# Nanobody swaps against a sarcosine oxidase gamma subunit

The target is a Rhodobacterales protein of the sarcosine oxidase gamma subunit family.

Target sequence: MSDLKPLTPLGGDIARLDQIGVLRIAENPNLAIASLAARKGRSADVAQTVKAALQIELPQPGKSRRTVTHTVWWMGPDQWMLSAEHNAHELLADEVKAIVGDAASVTEQTDAWCCFEVSAHCEHGAASSEAALFALFERLCAVDVSQMVVEDATRTSIHHTGCFLIRKEDGFCVIGPRSSAGSLHHALVEVAGGLG

Starting nanobody: QVQLQESGGGLVQAGGSLRLSCAASGSSLSGFIMDWDRQAPGKQRELVATIDTGDVMNYADSVKGRFTISRDNAKNTVYLQMNSLKPEDTAVYYCNAARLSFSGRFEDYWGQGTQVTVSS

Predicted complex (target, then binder):
């Protein structure tokens, strides 16, 4: 008999959660992801329909937006990514395509990406926890993360892997190619272990 | 949802040993990071030991080599074996379980704590 199980981007049965000093690094395999590319001259129509249906504004360059149910971040001119909880939105790309119709190209992206949530164990006060997060990313990428505010979303490179970095209230989300999940995870954990 | 109960604290002479237990109900611990923290009177709570979902263990420098964290998923219990105890180990010891919510935020669950007192 066969026992079919979905594997996380790191190839495990359950999400990998790591604690290294005060830093917590978590694989988040529970996202449905779709890309959205407005067709020429149609960006206003796309923004209108997305706002009407999902109650979310399409973000400007360098930004993300979030509701209780959806996150959107800017990818490039007239291009965005959307994510939602996979269990609630298993067919996210189809849902988004129904909303925008012929105004945009919508592509299923769930299996193209991995996501790591990075935060700090906060029993020593928020300033100490924030310092550990900033120290980690200063060693991982060229972005000065101390200048990022909540909802900032930027492209960067972590050990030669192109990824998105999104500032959240309690930390950062790193979104990279699924095929690079092992190398991104290794970079996060190895550098966190060296901060000691 | 997850409830944690510490036990095994008490009074012990310096150089002695204690084993703390943290029993969980309401959910399996296999998908959680498990921590032991401690708080001495008038001091900030400090992280003592962790065991992550891959069973990788980490310790504060002040306890390394003397304390051992372990987990028994079949009993849904986490342990802290404390050897070569010193008076400075006197504190309330807390168990914590942490997992990632659907929204990508860590959720922490804390026990009520157990007192450890090391006399000289």
């Amino acid at each position: 008999m066969s026992d079919l199980k979905p594997l996380t981007p790191l190839g495990g049965d359950i999400a990998r959660l790591d604690q290294i000093g005060v830093l917590r690094i978590a694989e988040n395999p529970n996202l449905a992801i779709a890309s959205l590319a407005a067709r020429k001259g149609r960006s206003a129509d796309v923004a209108q329909t997305v706002k009407a249906a999902l109650q979310i504004e399409l973000p400007q360059p360098g930004k993300s937006r979030r509701t209780v149910t959806h996150t959107v971040w800017w990818m490039g001119p007239d291009q965005w990514m959307l994510s939602a909880e996979h269990n609630a939105h298993e067919l996210l790309a189809d849902e988004v395509k129904a909303i925008v119709g012929d105004a945009a190209s919508v592509t299923e992206q769930t299996d193209a990406w991995c996501c790591f949530e990075v935060s700090a164990h906060c029993e020593h006060g928020a300033a100490s926890s924030e310092a550990a997060l900033f120290a980690l990313f200063e060693r991982l990428c060229a972005v000065d993360v101390s200048q990022m505010v909540v909802e900032d979303a930027t492209r960067t490179s972590i050990h030669h892997t192109g990824c998105f970095l999104i500032r959240k209230e309690d930390g950062f989300c790193v979104i990279g190619p699924r095929s690079s999940a092992g190398s991104l995870h290794h970079a996060l954990v190895e550098v966190a272990g060296g901060l000691g | 949802q997850v409830q944690l109960q510490e036990s095994g604290g008490g009074l012990v002479q310096a150089g002695g040993s204690l084993r703390l237990s943290c029993a969980a109900s309401g959910s399996s611990l296999s998908g959680f990071i498990m921590d032991w923290d401690r708080q001495a009177p008038g001091k900030q709570r400090e992280l003592v030991a962790t065991i992550d979902t891959g069973d990788v263990m980490n310790y504060a420098d002040s306890v390394k080599g003397r304390f051992t964290i372990s987990r028994d998923n079949a009993k849904n219990t986490v342990y802290l074996q404390m050897n070569s105890l010193k008076p400075e180990d006197t504190a309330v010891y807390y168990c914590n379980a942490a997992r990632l919510s659907f929204s990508g935020r860590f959720e922490d669950y804390w026990g009520q704590g157990t007192q450890v007192t090391v006399s000289s």

All structures and outcomes here are computed predictions, not measurements.

## 1. Gly104 to Leu

True or false: swapping Gly104 to Leu in the binder's CDR3 loop costs some binding. True, predicted binding falls, so the starting nanobody remains the working design.

Glycine only grazes target Asn28, Glu117 and Lys168. Leucine rests against Glu117 and its backbone hydrogen-bonds to Lys168, while binder Asp37 loses a hydrogen bond to target His121. These mixed changes do not clearly explain the decline.

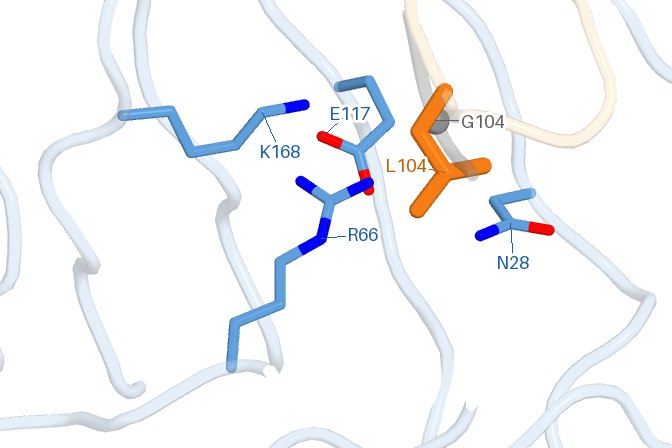
Gly104 to Leu, with the old residue gray, the new one orange, and target Asn28, Arg66, Glu117 and Lys168 blue. The close-ups each come from a single predicted structure, whose polar contacts are dashed; the text follows the consensus of the predictions, so the two can differ.

## 2. Thr50 to Gln

Does the binder attach better after swapping Thr50 to Gln in CDR2? No, it is predicted to attach far less well.

Threonine lies against Gln19 on a target strand, whereas the mutant cannot be placed reliably. The longer glutamine may not fit where a compact side chain does. Thr50 stays.

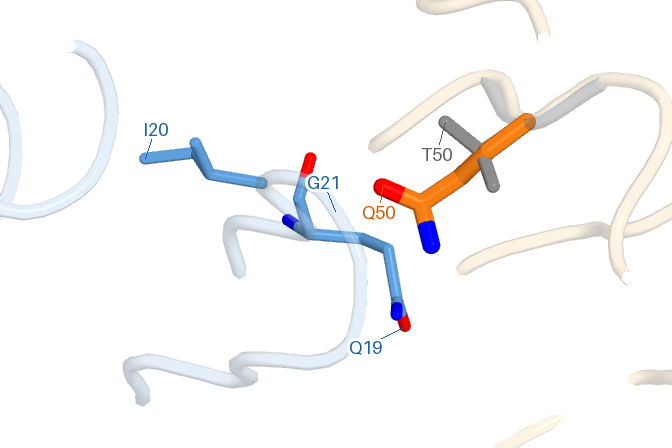
Thr50 to Gln, laid onto the working design's pose, with target Gln19, Ile20 and Gly21.

## 3. Phe106 to Glu

How does the CDR3 mutant Phe106 to Glu fare against the working design? It fares far worse in the prediction.

The phenylalanine ring covers target strand residues Arg24, Ala26 and Ser119. Glutamate could in principle pair with the arginine, but no dependable binding arrangement emerges. Charge seems a poor substitute for a broad nonpolar face.

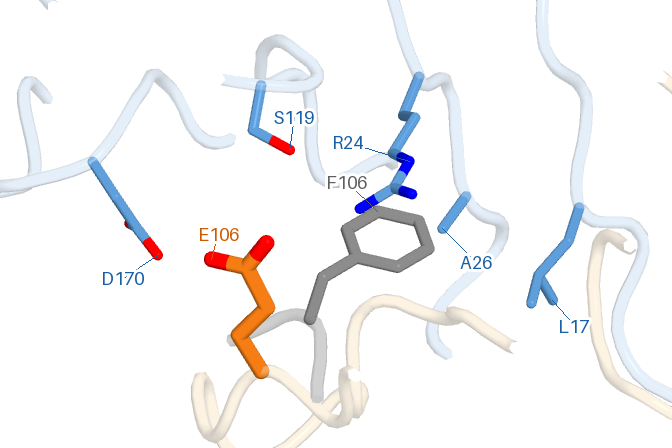
Phe106 to Glu, overlaid on the working design's pose, with target Leu17, Arg24, Ala26, Ser119 and Asp170.

## 4. Phe106 to Asn

True or false: swapping binder Phe106 to Asn weakens binding. True, and the predicted loss is large.

Asparagine is neutral, yet it too leaves the binder's placement uncertain. Both polar swaps remove the ring from target Arg24, Ala26 and Ser119, which suggests that losing this cover matters more than adding a charge. Phe106 stays.

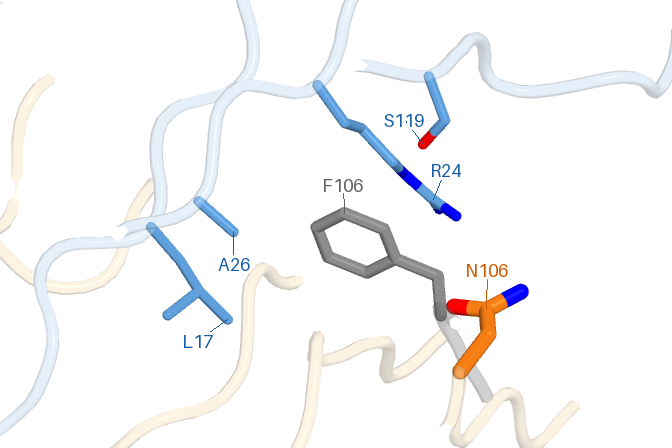
Phe106 to Asn, laid onto the working design's pose, with target Leu17, Arg24, Ala26 and Ser119.

## 5. Asp108 to Tyr

Does swapping Asp108 to Tyr in CDR3 help the binder attach? No, it is modelled to attach less well, so Asp108 stays.

Aspartate forms a salt bridge with target Arg24, while tyrosine offers an uncharged hydrogen bond. Among other shifts, binder Asp37 and Trp110 lose contact with target His121. The missing charge pair is a likely cause.

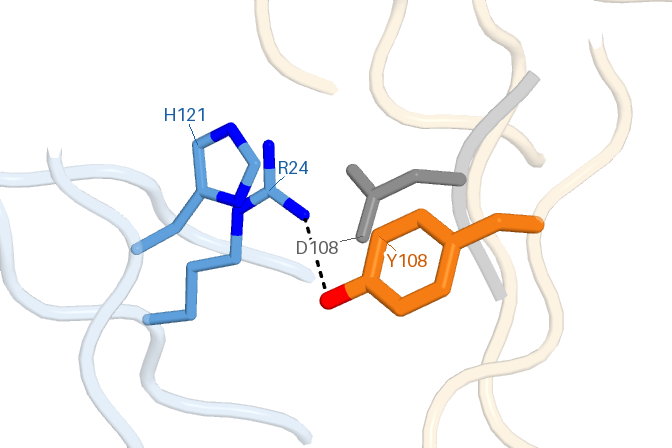
Asp108 to Tyr beside target Arg24 and His121.

## 6. Leu100 to Thr

How does the CDR3 mutant Leu100 to Thr compare with the working design? Its computed binding is far worse.

Leucine nestles against target Ala26, Asn28 and Glu117, and with threonine there is no trustworthy model of the complex. The shorter, more polar side chain probably cannot fill the same space.

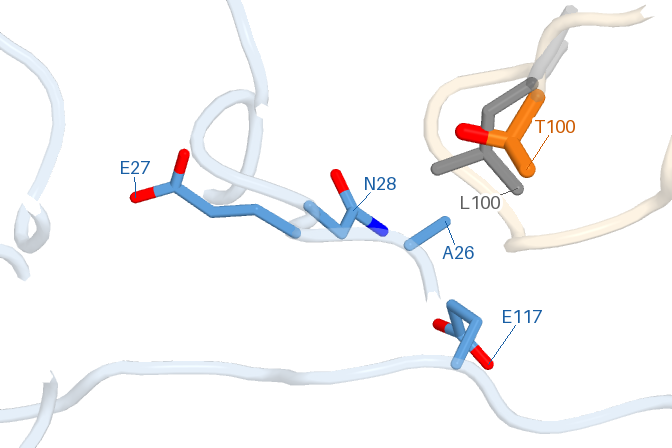
Leu100 to Thr among target Ala26, Glu27, Asn28 and Glu117.

## 7. Ile33 to Asn

True or false: swapping Ile33 to Asn in CDR1 costs the binder some of its hold. True, predicted binding drops sharply.

Isoleucine sits against target strand residues Leu17 and Gln19. Asparagine is similar in size but polar, and the mutant has no reliable placement. Nonpolar contact with this strand appears to matter.

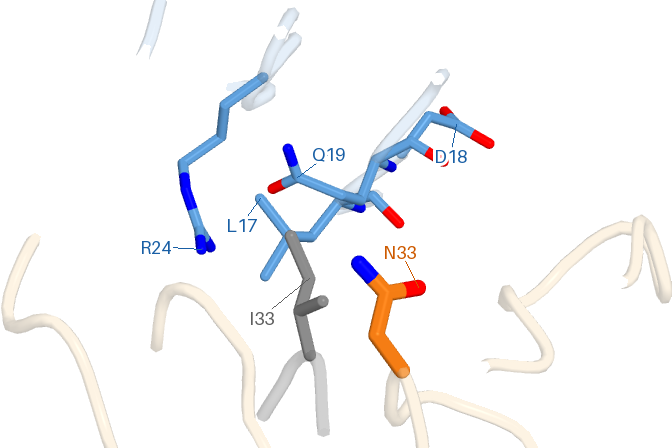
Ile33 to Asn with target Leu17, Asp18, Gln19 and Arg24.

## 8. Leu100 to Trp

Does the binder attach better with Leu100 swapped to Trp? No, it is expected to attach far less well.

Tryptophan keeps the position hydrophobic, but no convincing complex results. Its rigid double ring is probably too bulky for the spot leucine occupies against target Ala26, Asn28 and Glu117.

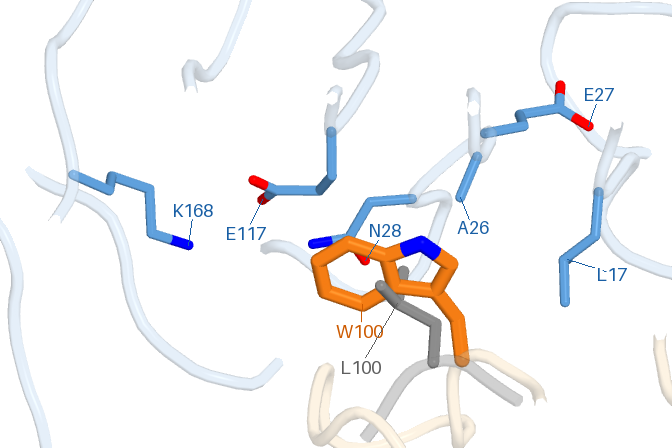
Leu100 to Trp, overlaid on the working design's pose, near target Ala26, Asn28, Glu117 and Lys168.

## 9. Leu100 to Lys

How does the binder fare after swapping Leu100 to Lys? It fares far worse than the working design in the prediction.

Leucine touches target Glu117, so a positive charge might seem suitable, but the mutant's position on the target is unresolved. Lysine may pay too much to shed its water while also losing leucine's branched shape. Leu100 stays.

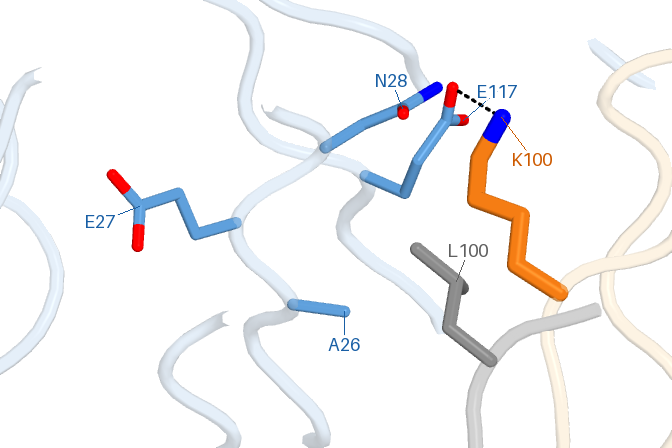
Leu100 to Lys among target Ala26, Glu27, Asn28 and Glu117.

## 10. Ile33 to Phe

True or false: swapping binder Ile33 to Phe sacrifices binding. True, the computed loss is large.

Isoleucine's fit against target Leu17 and Gln19 gives way to a complex too uncertain to interpret. Phenylalanine is also nonpolar, so its size or flat shape is the likelier problem. The working design is unchanged.

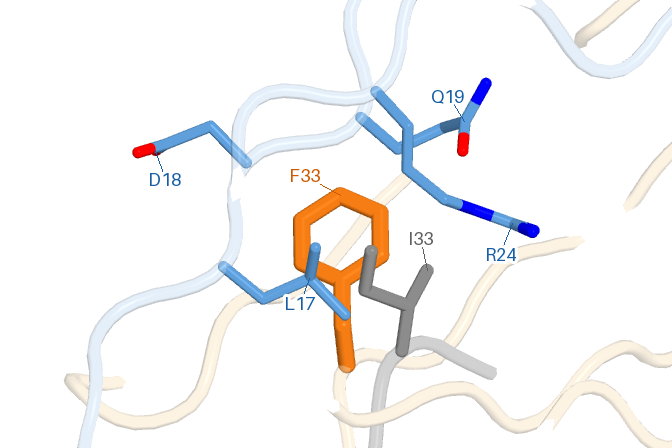
Ile33 to Phe with target Leu17, Asp18, Gln19 and Arg24.

## 11. Ser30 to Arg

Does the binder attach better after swapping Ser30 to Arg in CDR1? Yes, it is predicted to attach better, and this mutant becomes the working design.

Serine only brushes Ile14 in a target loop. Arginine lies against Ile14 and forms a salt bridge with target Asp13, so both its long stem and its charged tip plausibly help. The gain comes despite the loss of the hydrogen bond between binder Asp37 and target His121.

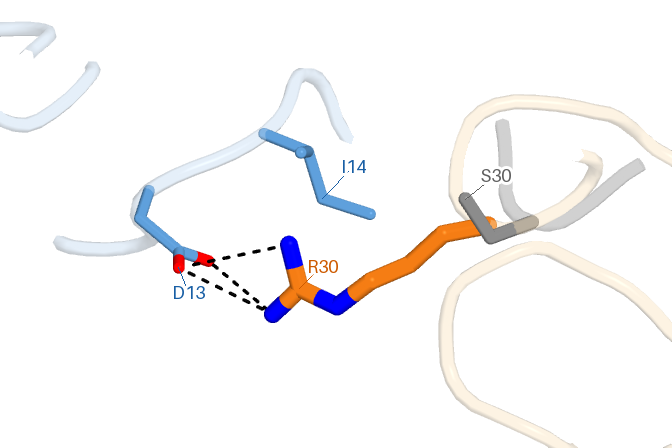
Ser30 to Arg beside target Asp13 and Ile14.

## 12. Asp52 to Ser

How does the CDR2 mutant Asp52 to Ser fare against the working design, which now carries Arg30? It fares better in the prediction, and Ser52 is carried forward.

Aspartate makes a salt bridge with target Arg16 but also presses against the negatively charged target Asp18. Serine gives up the bridge and keeps the Asp18 contact. Relief from repulsion apparently outweighs the lost attraction.

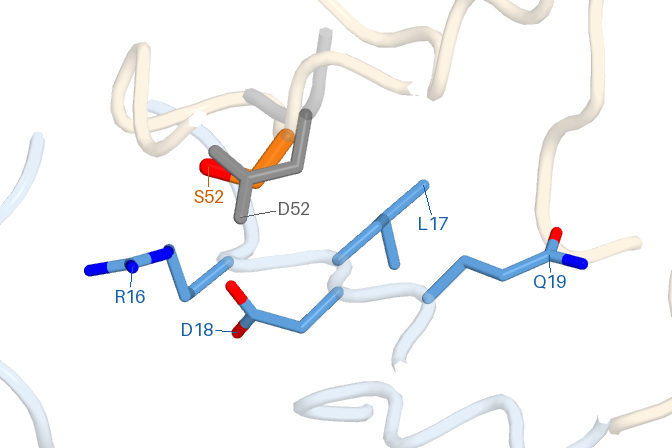
Asp52 to Ser with target Arg16, Leu17, Asp18 and Gln19.

## 13. Phe102 to Tyr

True or false: swapping Phe102 to Tyr in CDR3 costs some binding. False; predicted binding is about the same.

Either ring leans on target Glu85, and the added hydroxyl finds no new partner, which may be why little changes. The working design keeps Phe102.

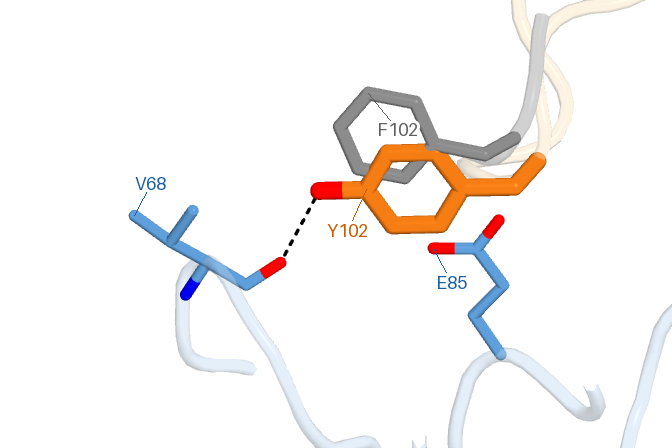
Phe102 to Tyr near target Val68 and Glu85.

## 14. Ile33 to Leu

Does swapping Ile33 to Leu help the binder attach? Yes, modelled binding improves, and Leu33 joins the working design.

In the design carrying Arg30 and Ser52, isoleucine touches target Leu17, Asp18 and Gln19. Leucine keeps these and also reaches target Arg24. Elsewhere, binder Leu47 meets Gln19 and binder Asn96 hydrogen-bonds to Arg24. Unlike asparagine or phenylalanine, leucine preserves both size and nonpolar character, and its different branching seems to fit better.

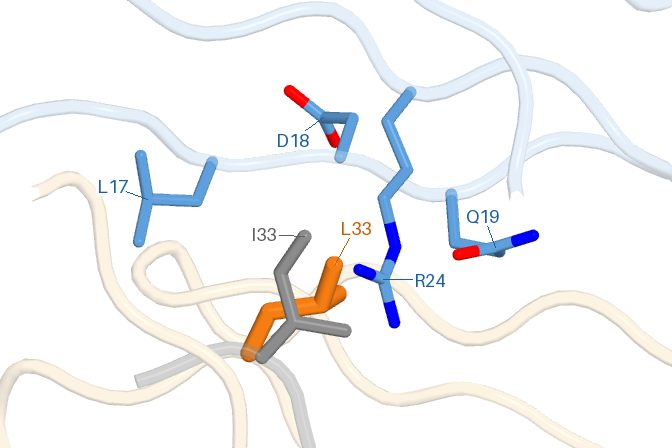
Ile33 to Leu with target Leu17, Asp18, Gln19 and Arg24.

## 15. Ser52 to Gln

How does the binder mutant Ser52 to Gln compare with the working design? Its predicted binding is worse, so Ser52 stays.

Glutamine keeps serine's contact with target Asp18 and adds a hydrogen bond to the backbone of target Gln19, so contacts alone do not explain the result. Holding a longer, flexible side chain in place may cost more than the bond returns.

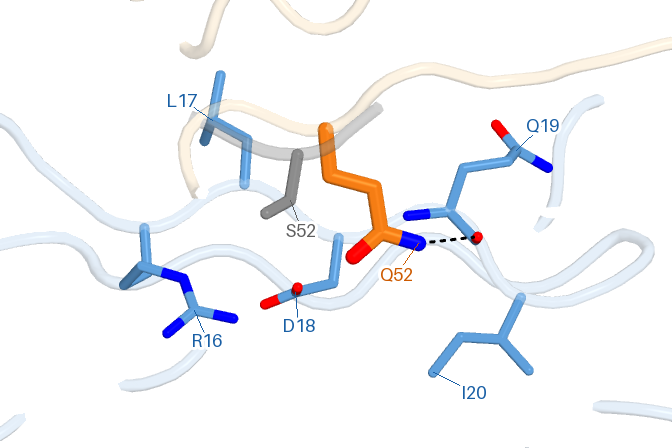
Ser52 to Gln with target Arg16, Leu17, Asp18, Gln19 and Ile20.

## 16. Asp108 to Ser

True or false: swapping binder Asp108 to Ser weakens binding. True, computed binding falls, and Asp108 stays.

Serine scarcely reaches target Arg24 and His121, and the salt bridge to Arg24 disappears. Binder Phe106 gains contacts, but binder Leu47 leaves target Gln19 and binder Arg105 loses its salt bridge to target Asp170. Together with the tyrosine mutant, this suggests that position 108 benefits from a negative charge.

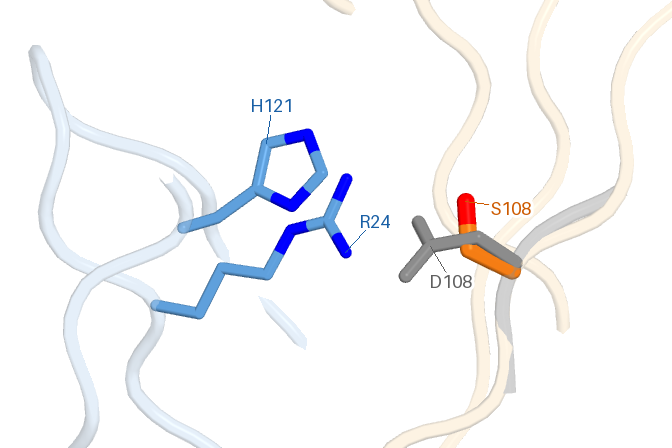
Asp108 to Ser beside target Arg24 and His121.

## 17. Leu100 to Phe

Does the binder attach better after swapping Leu100 to Phe? No, it is predicted to attach far less well, and Leu100 stays.

Like leucine, the ring touches target Ala26, Asn28 and Glu117. However, binder Leu47, Asn96 and Arg105 lose their respective links to target Gln19, Arg24 and Asp170, while binder Asp35 and Asp37 gain hydrogen bonds to target His124. The larger side chain may keep its local contacts by displacing the wider interface.

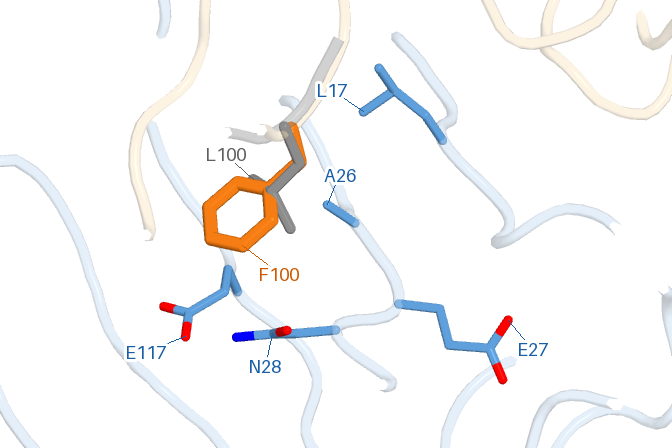
Leu100 to Phe among target Leu17, Ala26, Glu27, Asn28 and Glu117.

## 18. Gly104 to Tyr

How does the CDR3 mutant Gly104 to Tyr fare against the working design? It fares about equally in the prediction, so Gly104 stays.

Where glycine makes only glancing contact, tyrosine rests on target Asn28, Leu31 and Glu117. Binder Phe102 meanwhile loses touch with target Glu85, and the changes may cancel. Bulk alone is therefore unlikely to explain the setback with leucine at this position.

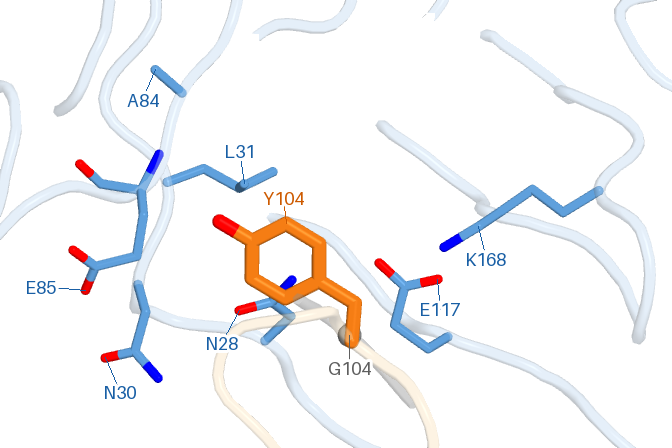
Gly104 to Tyr near target Asn28, Leu31, Glu85, Glu117 and Lys168.

## What this target wants from a binder

The best design combines Ser30 to Arg, Asp52 to Ser and Ile33 to Leu. Its predicted binding is far better than the starting nanobody's, and its interface is modelled with confidence.

Final sequence: QVQLQESGGGLVQAGGSLRLSCAASGSSLRGFLMDWDRQAPGKQRELVATISTGDVMNYADSVKGRFTISRDNAKNTVYLQMNSLKPEDTAVYYCNAARLSFSGRFEDYWGQGTQVTVSS

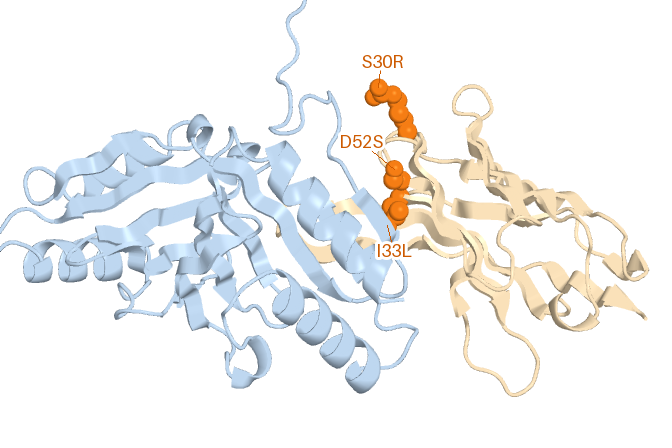
The final complex, with the target pale blue, the binder pale orange and the side chains that differ from the start as orange spheres.

The predictions favor closely fitted nonpolar side chains over the target's strands. Binder Leu33 covers target Leu17, Asp18, Gln19 and Arg24, binder Leu100 sits on target Ala26, Asn28 and Glu117, and the ring of binder Phe106 spans target Leu17, Arg24 and Ala26. Leucine is the best residue tried at both 33 and 100.

Around this core, they favor charges matched to their surroundings: binder Arg30 facing target Asp13, and binder Asp108 facing target Arg24. Binder Asp35 and Asn96 also engage Arg24, and binder Thr53 pairs backbone to backbone with target Leu17, although no swap tests these positions. Beside target Asp18 and Gln19, the compact, neutral Thr50 and Ser52 of the binder do best.

On the binder, the predictions argue against polar or aromatic residues at 33 and 100, polar replacements for the ring at 106, glutamine at 50 or 52, a negative charge at 52, and a neutral residue at 108. Positions 102 and 104 accept tyrosine without benefit, while leucine at 104 is disfavored. Overall, they favor fitting shape and charge over simply adding contacts.